The target is a FeoA-like domain protein from Amedibacterium intestinale, named for a family associated with ferrous iron transport. The binder is a nanobody, numbered sequentially along its chain rather than by an antibody scheme.

Target sequence: MRADQLKKGEIARIIHIDVEPFLKKRLFFMGVHEGGRIRYIMSSPFYDPLLFMAAGNWLLLRKDIAKQIEVEVGQ

Starting nanobody: EVQLVESGGGLVQPGGSLRLSCTTSTSTLRLFAAGWYRQAPGKQRELVASIFFGGEREYADSMKGRFTISRDNARNTVFLEMNNLTTEDTAVYYCNAIFYTPSIVAFSYWGQGTQVTVSS

Here is the predicted structure of the unmutated complex.
């Protein structure tokens, strides 16, 4: 499933990050990488961006970016 | 660039109270979420409380009604009221915050921390 499909409060393992290489490198530098964990917190009042918690940080992702992150619930 | 500054820490006796403040350097960016964390010597940093744009608040179970997070949007400030303190609350307290942005990705900002010491 994709990160934008998580339900509020769900924690998932990041399986694959299919974003542009520059953005993938920025995410990696901030601790957001394949094998890591991500928790969906809530959407903004405008339904975009989405708020996550990853690697001890708040993380805002636009929905189109979150759709490019494959995750697995239960890890 | 955004800077967060914590204040209000200090020495307090068990059973006492403190109010921590987290002041942001921006008056133009809107707060999306903020949190208070703490780190005791030799321990991992742990979440204490969070507050979100809609006013929803979350607290770690160990803080059970003793701590209150709040914000003053006019002063762009986040507070943590701590009551009935014990020696187990001794730690460096950090705030973090994340702001609305047109960027495709954004991460939270962190303050440098304020020391809270609970000792008789």
């Amino acid at each position: 499933m994709r990160a934008d499909q998580l339900k509020k409060g769900e924690i998932a393992r990041i399986i694959h990050i299919d974003v542009e290489p520059f953005l993938k490198k920025r995410l990696f530098f901030m601790g957001v990488h394949e094998g890591g964990r991500i928790r969906y917190i809530m959407s903004s009042p405008f339904y975009d961006p989405l708020l996550f918690m990853a690697a001890g940080n708040w993380l805002l992702l636009r929905k189109d970016i979150a759709k490019q992150i494959e995750v697995e619930v239960g890890q | 660039e955004v800077q967060l500054v914590e204040s209000g820490g200090g020495l307090v006796q068990p059973g006492g109270s403190l109010r921590l403040s987290c002041t942001t350097s921006t008056s133009t960016l809107r707060l999306f979420a903020a949190g208070w964390y703490r780190q005791a010597p030799g321990k991992q940093r742990e979440l204490v409380a969070s507050i979100f744009f809609g006013g929803e608040r979350e607290y770690a179970d160990s803080m059970k009604g003793r701590f209150t997070i709040s914000r003053d949007n006019a002063r762009n400030t986040v507070f943590l009221e701590m009551n009935n303190l014990t020696t187990e609350d001794t730690a460096v307290y950090y705030c973090n915050a994340i702001f609305y942005t047109p960027s495709i990705v954004a991460f939270s900002y962190w303050g440098q921390g304020t020391q809270v010491t609970v000792s008789s």

The site includes the target's N57–L61 strand, neighbouring strand residues I41, M42 and L51, and a helix carrying L23, L27 and M30. Loop residues such as K8, P45 and R62 border it. The nanobody's CDR3 pairs backbone to backbone with target W58, L60 and R62, while CDR1 and CDR2 cover the area around M42 and W58. All structures and outcomes here are model predictions, not laboratory measurements.

## Round 1: A33Y, I104E

The A33Y/I104E variant is predicted to bind less favorably than the running best, here the starting design. Y33 still touches target W58, but binder S50 no longer does. E104 keeps its backbone hydrogen bond to target R62 and shifts its packing from R62 to I65. The tyrosine may crowd its neighbours, or nearby target E20 may repel the glutamate. Neither replacement is kept.

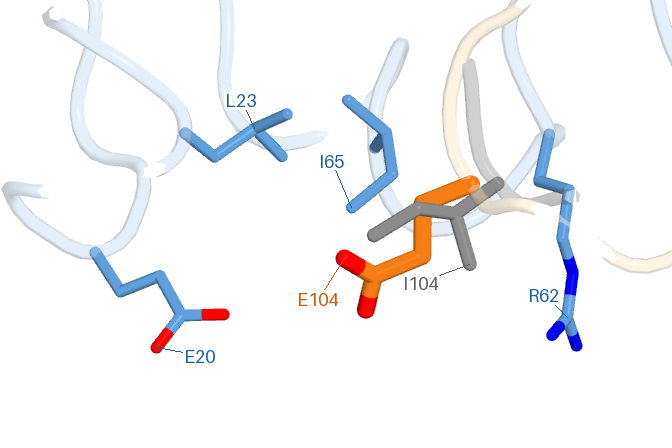
I104E beside target E20, L23, R62 and I65, with the old side chain gray, the new one orange and target residues blue. The close-ups each come from a single predicted structure, whose polar contacts are dashed; some don't hold up in repeat predictions, and the text doesn't count them.

## Round 2: S103W, A106R

What happens to predicted binding with S103W and A106R is that it goes down. In CDR3, W103 only grazes target R62, as serine does, and R106 keeps just the backbone bond to target L60. The added bulk finds no new partners, while binder F52 and F53 lose target L51 and M42, respectively. Both replacements are dropped.

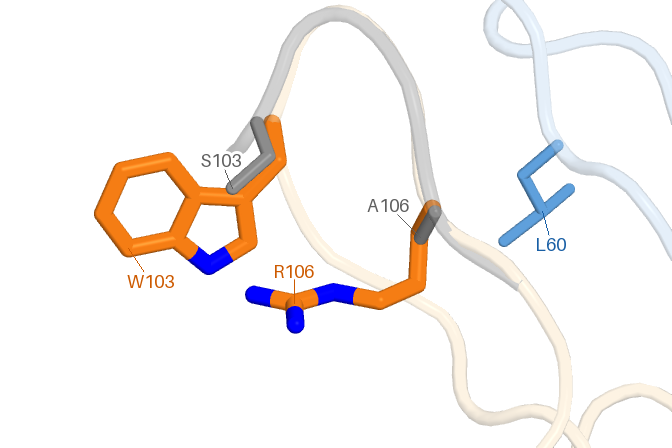
A106R and S103W, with target L60.

## Round 3: A34L, E56Y, A106V

When it comes to A34L, E56Y and A106V, predicted binding gets much worse, and no reliable pose emerges. In the running best, A34 brushes target W58, E56 forms a salt bridge with target K8, and A106 pairs with target L60. Tyrosine cannot supply that charge, and the other two add bulk, but their effects cannot be separated. All are discarded.

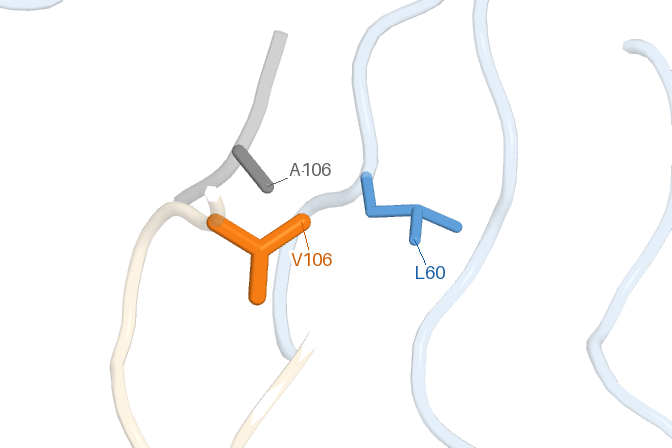
A106V beside target L60.

## Round 4: F52N, S108R

The F52N/S108R variant is predicted to bind far less favorably, with no trustworthy placement. Binder F52 covers target I41, M42, L51 and W58, a greasy patch that small, polar asparagine probably suits poorly. Arginine may also disturb the hydrogen bonds from binder S108 to target N57 and W58. The running best stands.

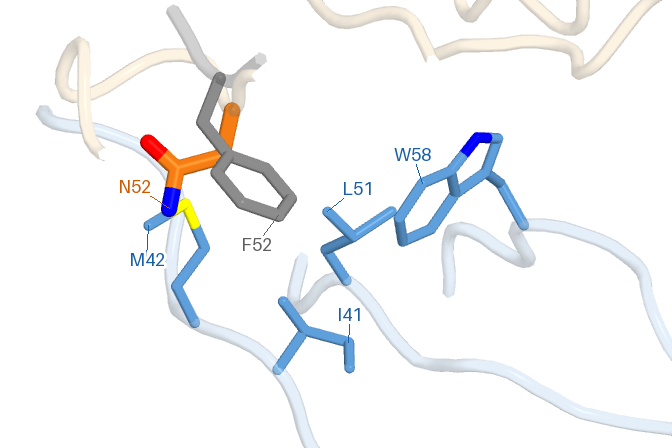
F52N laid onto the earlier pose, with target I41, M42, L51 and W58.

## Round 5: S50F, E56Y

With S50F and E56Y, expected binding goes down. In CDR2, F50 takes over serine's contact with target W58, but binder A33 loses its own, which suggests crowding. Y56 gives up the salt bridge to target K8 for a glancing touch on M42. Neither carries forward.

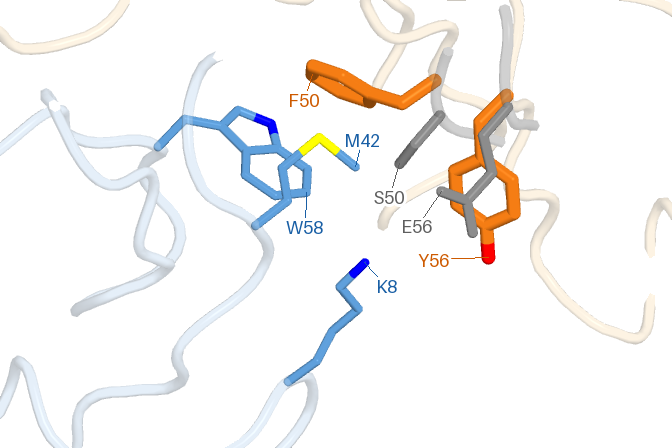
S50F and E56Y, with target K8, M42 and W58.

## Round 6: S50M, F52I, I98L

For S50M, F52I and I98L, computed binding gets worse. M50 still meets target W58, but I52 loses target L51 and L98 loses target L59. The latter two replacements remain hydrophobic, so shape and reach may matter as well as greasiness. The set is dropped.

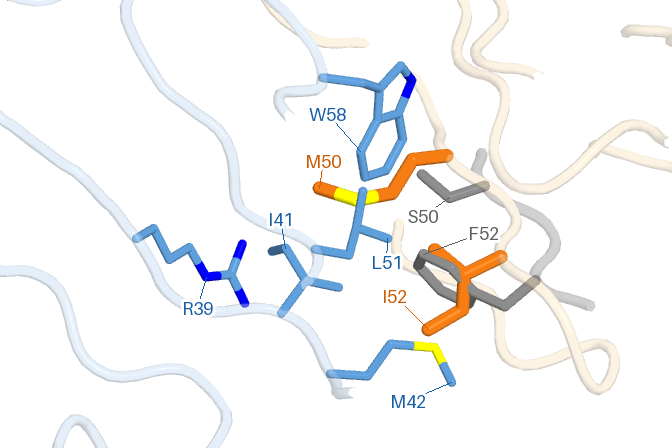
F52I and S50M, with target R39, I41, M42, L51 and W58.

## Round 7: F32W, S108Q

The F32W/S108Q variant is predicted to bind less favorably than the running best. In CDR1, W32 keeps phenylalanine's contacts and extends to target S43, P49 and L50. However, Q108 loses the backbone-to-backbone bond with target W58, and binder W110 loses its hydrogen bond to target N57. Wider coverage may not make up for a loosened strand edge. Neither is retained.

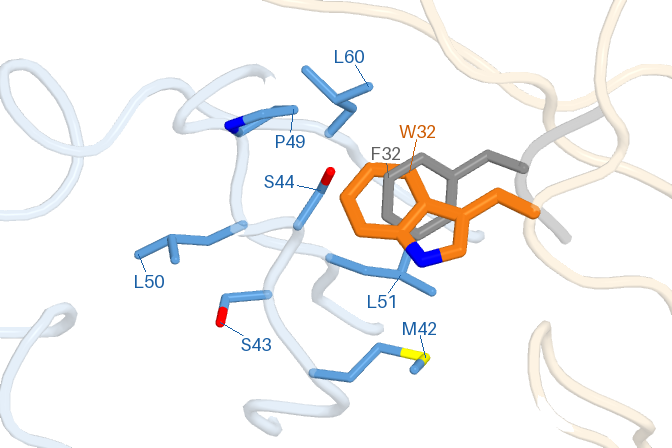
F32W among target M42, S43, S44, P49, L50, L51 and L60.

## Round 8: F32Q, F53Y

What F32Q and F53Y do to predicted binding is raise it. Of phenylalanine's target partners M42, S44, L51 and L60, Q32 holds only L51. Y53 keeps target P45 but leaves M42 and S44, while binder Y100 settles against S44 and P49. Less bulk at position 32 may let CDR3 approach this loop, although the contacts alone do not explain the gain. This variant becomes the running best.

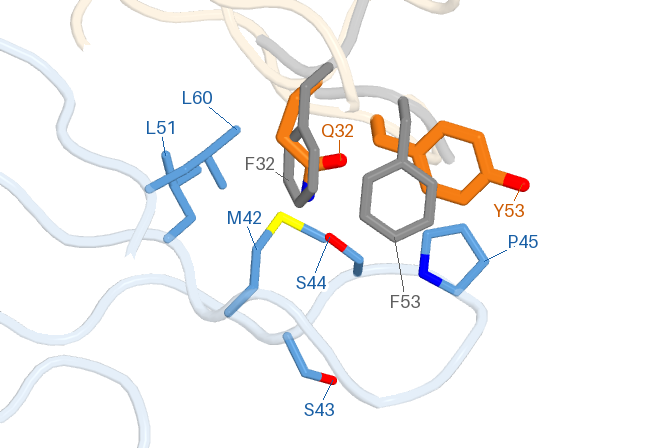
F32Q and F53Y, with target M42, S43, S44, P45, L51 and L60.

## Round 9: F99V, S103I, V105D

Now, with F99V, S103I and V105D, modelled binding gets worse. Binder positions 99 and 103 stay marginal. D105 gains salt bridges to target R26 and R62 but loses valine's contact with L23, and binder I104 loses its backbone bond and packing with R62. Placing a charge against target L61 and disrupting the pairing probably costs more than the bridges return. All are dropped.

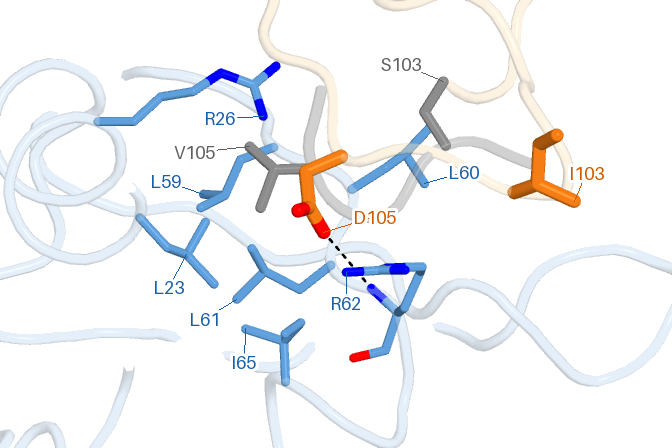
V105D and S103I, with target L23, R26, L59, L60, L61, R62 and I65.

## Round 10: G35L, S50T

The G35L/S50T variant is predicted to bind far less favorably, and its position on the target is uncertain. In the running best, G35 lies just within reach of target W58 and S50 rests against it. Both replacements add volume where the tryptophan ring may need room. Neither is kept.

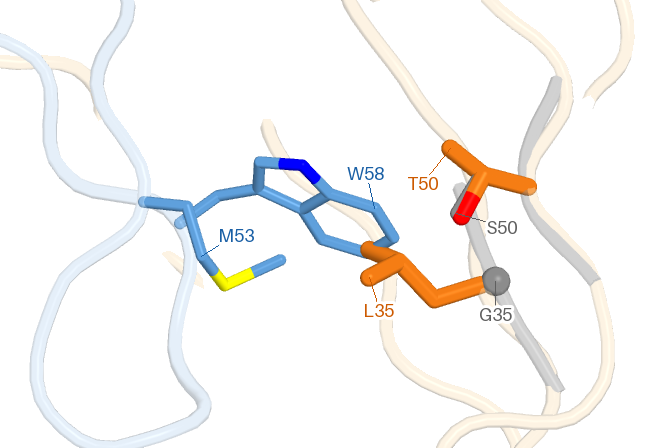
S50T and G35L laid onto the earlier pose, with target M53 and W58.

## Round 11: P102G, S103L

Under P102G and S103L, computed binding goes down. Both original CDR3 residues merely skim target R62, and neither new one makes a lasting contact. So small a change in contacts explains little, though exchanging rigid proline for glycine could loosen the loop. The running best is unchanged.

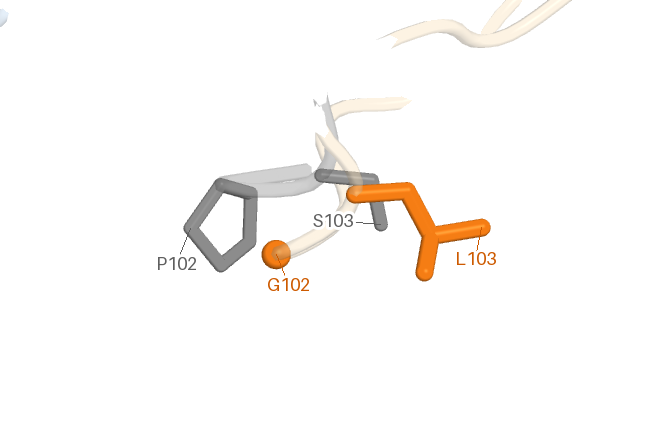
P102G and S103L, with no target residue close enough to draw.

## Round 12: Y100L, I104R

As for Y100L and I104R, predicted binding gets better. L100 trades target S44 and P49 for P45. R104 preserves the backbone bond and packing with target R62, reaches I65, and forms a salt bridge with E20. Arginine's long stem can pack while its tip meets the acid, a plausible source of the gain, though it is not tested alone. Both join the running best.

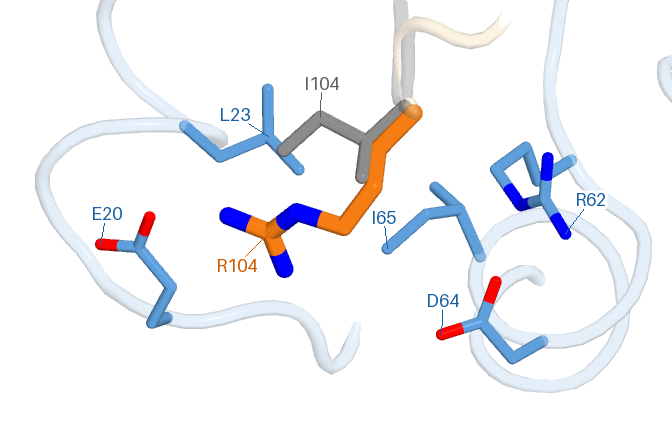
I104R beside target E20, L23, R62, D64 and I65.

## Round 13: S50Y, T101S

The S50Y/T101S variant is expected to bind much less favorably and finds no dependable pose. Binder T101 has only faint contact with target P49 and L60, whereas S50 sits against W58. Every enlargement of position 50 so far accompanies a decline, consistent with limited space, though always alongside other replacements. Both are discarded.

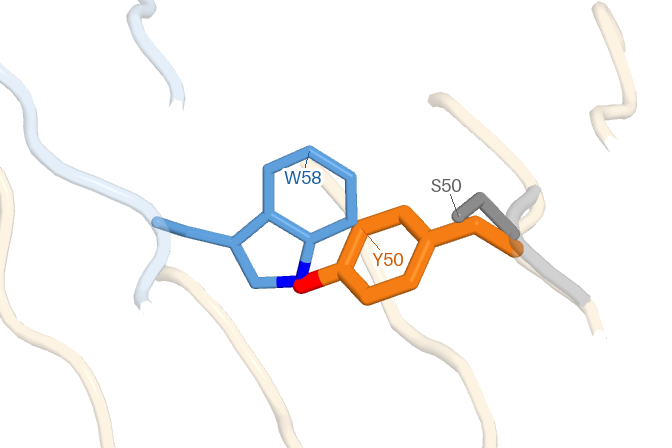
S50Y laid onto the earlier pose, with target W58.

## Round 14: Y53I, N96V, S103K

With Y53I, N96V and S103K, expected binding goes up. I53 stays on target P45, and K103 remains peripheral. V96 exchanges a hydrogen bond to target W58 for packing against it, and binder F52 and I98 pick up target L51. A snugger hydrophobic centre may outweigh the losses: binder S108 gives up hydrogen bonds to target N57 and W58, and F107 leaves target L27. All three replacements enter the running best.

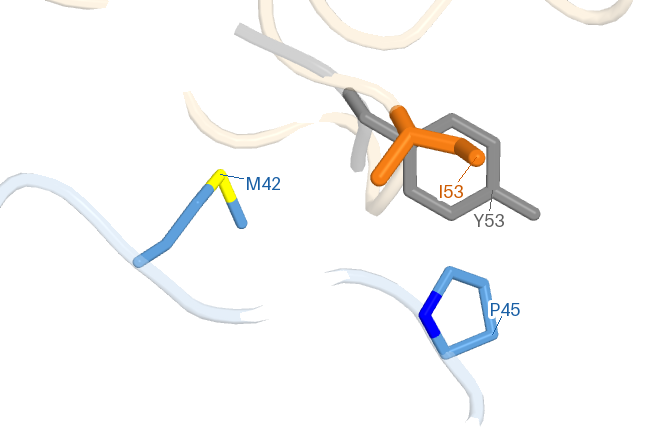
Y53I beside target M42 and P45.

## Round 15: I53S, V96M

Turning to I53S and V96M, predicted binding gets much worse, leaving no convincing pose. Serine offers less nonpolar surface than isoleucine to target P45, and methionine may be too long for valine's place against target W58. Either could be responsible, and neither is kept.

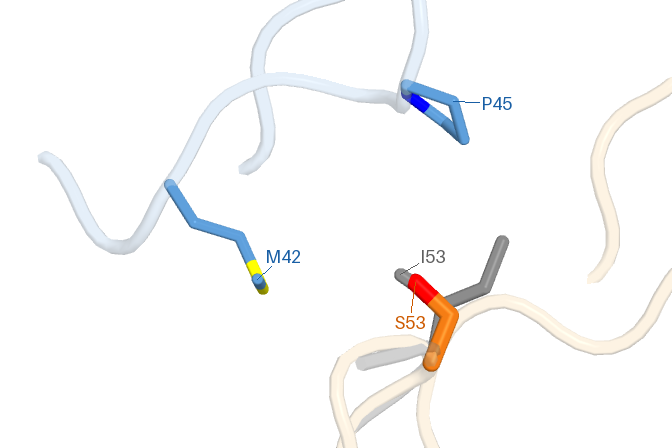
I53S laid onto the earlier pose, with target M42 and P45.

## Round 16: G35L, L100F

The G35L/L100F variant is predicted to bind far less favorably, without a well-defined placement. Binder L100, by now resting on target P49, becomes a bulkier ring, although tyrosine occupies this position in earlier designs. Suspicion falls more on G35L, beside target W58, since both variants containing it lose their pose. The pair is dropped.

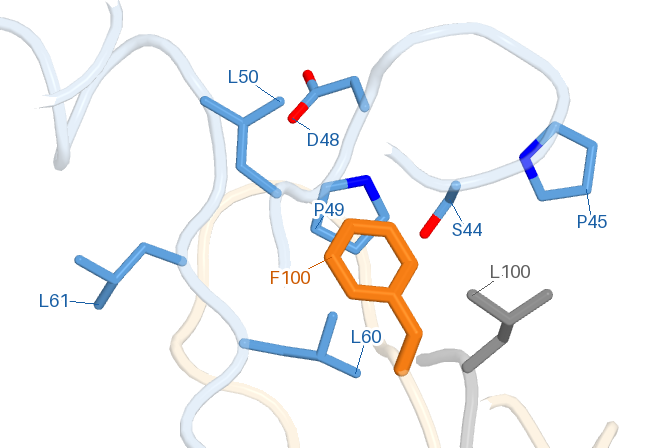
L100F laid onto the earlier pose, with target S44, P45, D48, P49, L50, L60 and L61.

## What the target wants

The overall best is the round 14 design, carrying F32Q, F53I, N96V, Y100L, S103K and I104R. It is predicted to bind far better than the start, with a confidently modelled interface.

Final nanobody: EVQLVESGGGLVQPGGSLRLSCTTSTSTLRLQAAGWYRQAPGKQRELVASIFIGGEREYADSMKGRFTISRDNARNTVFLEMNNLTTEDTAVYYCVAIFLTPKRVAFSYWGQGTQVTVSS

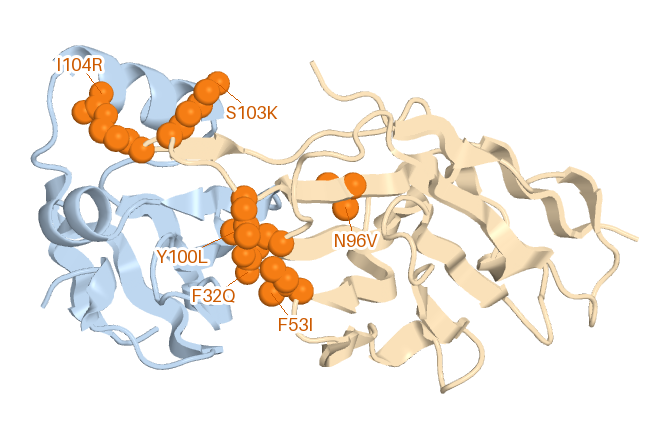
The final complex, with the target pale blue, the binder pale orange and side chains that differ from the start as orange spheres.

The predictions favor a close hydrophobic fit around target W58 and L51, supplied by binder F52, V96 and I98, with small residues at 33, 35, 50 and 108. CDR3 pairs its backbone with target L60 and R62 through positions 106 and 104, while nonpolar V105 and F107 cover target L23, L61, M30 and L59.

At the rim, they favor aliphatic I53 and L100 against the target's prolines, and polar Q32, which in the final model hydrogen-bonds to target S44. Complementary charges flank the site, with binder E56 facing target K8 and binder R104 facing target E20.

Since replacements always come in groups, individual preferences remain inferences. With that caution, the predictions argue against crowding target W58, putting polar residues at binder 52 or 105, enlarging binder A106, or adding contacts at the expense of backbone pairing.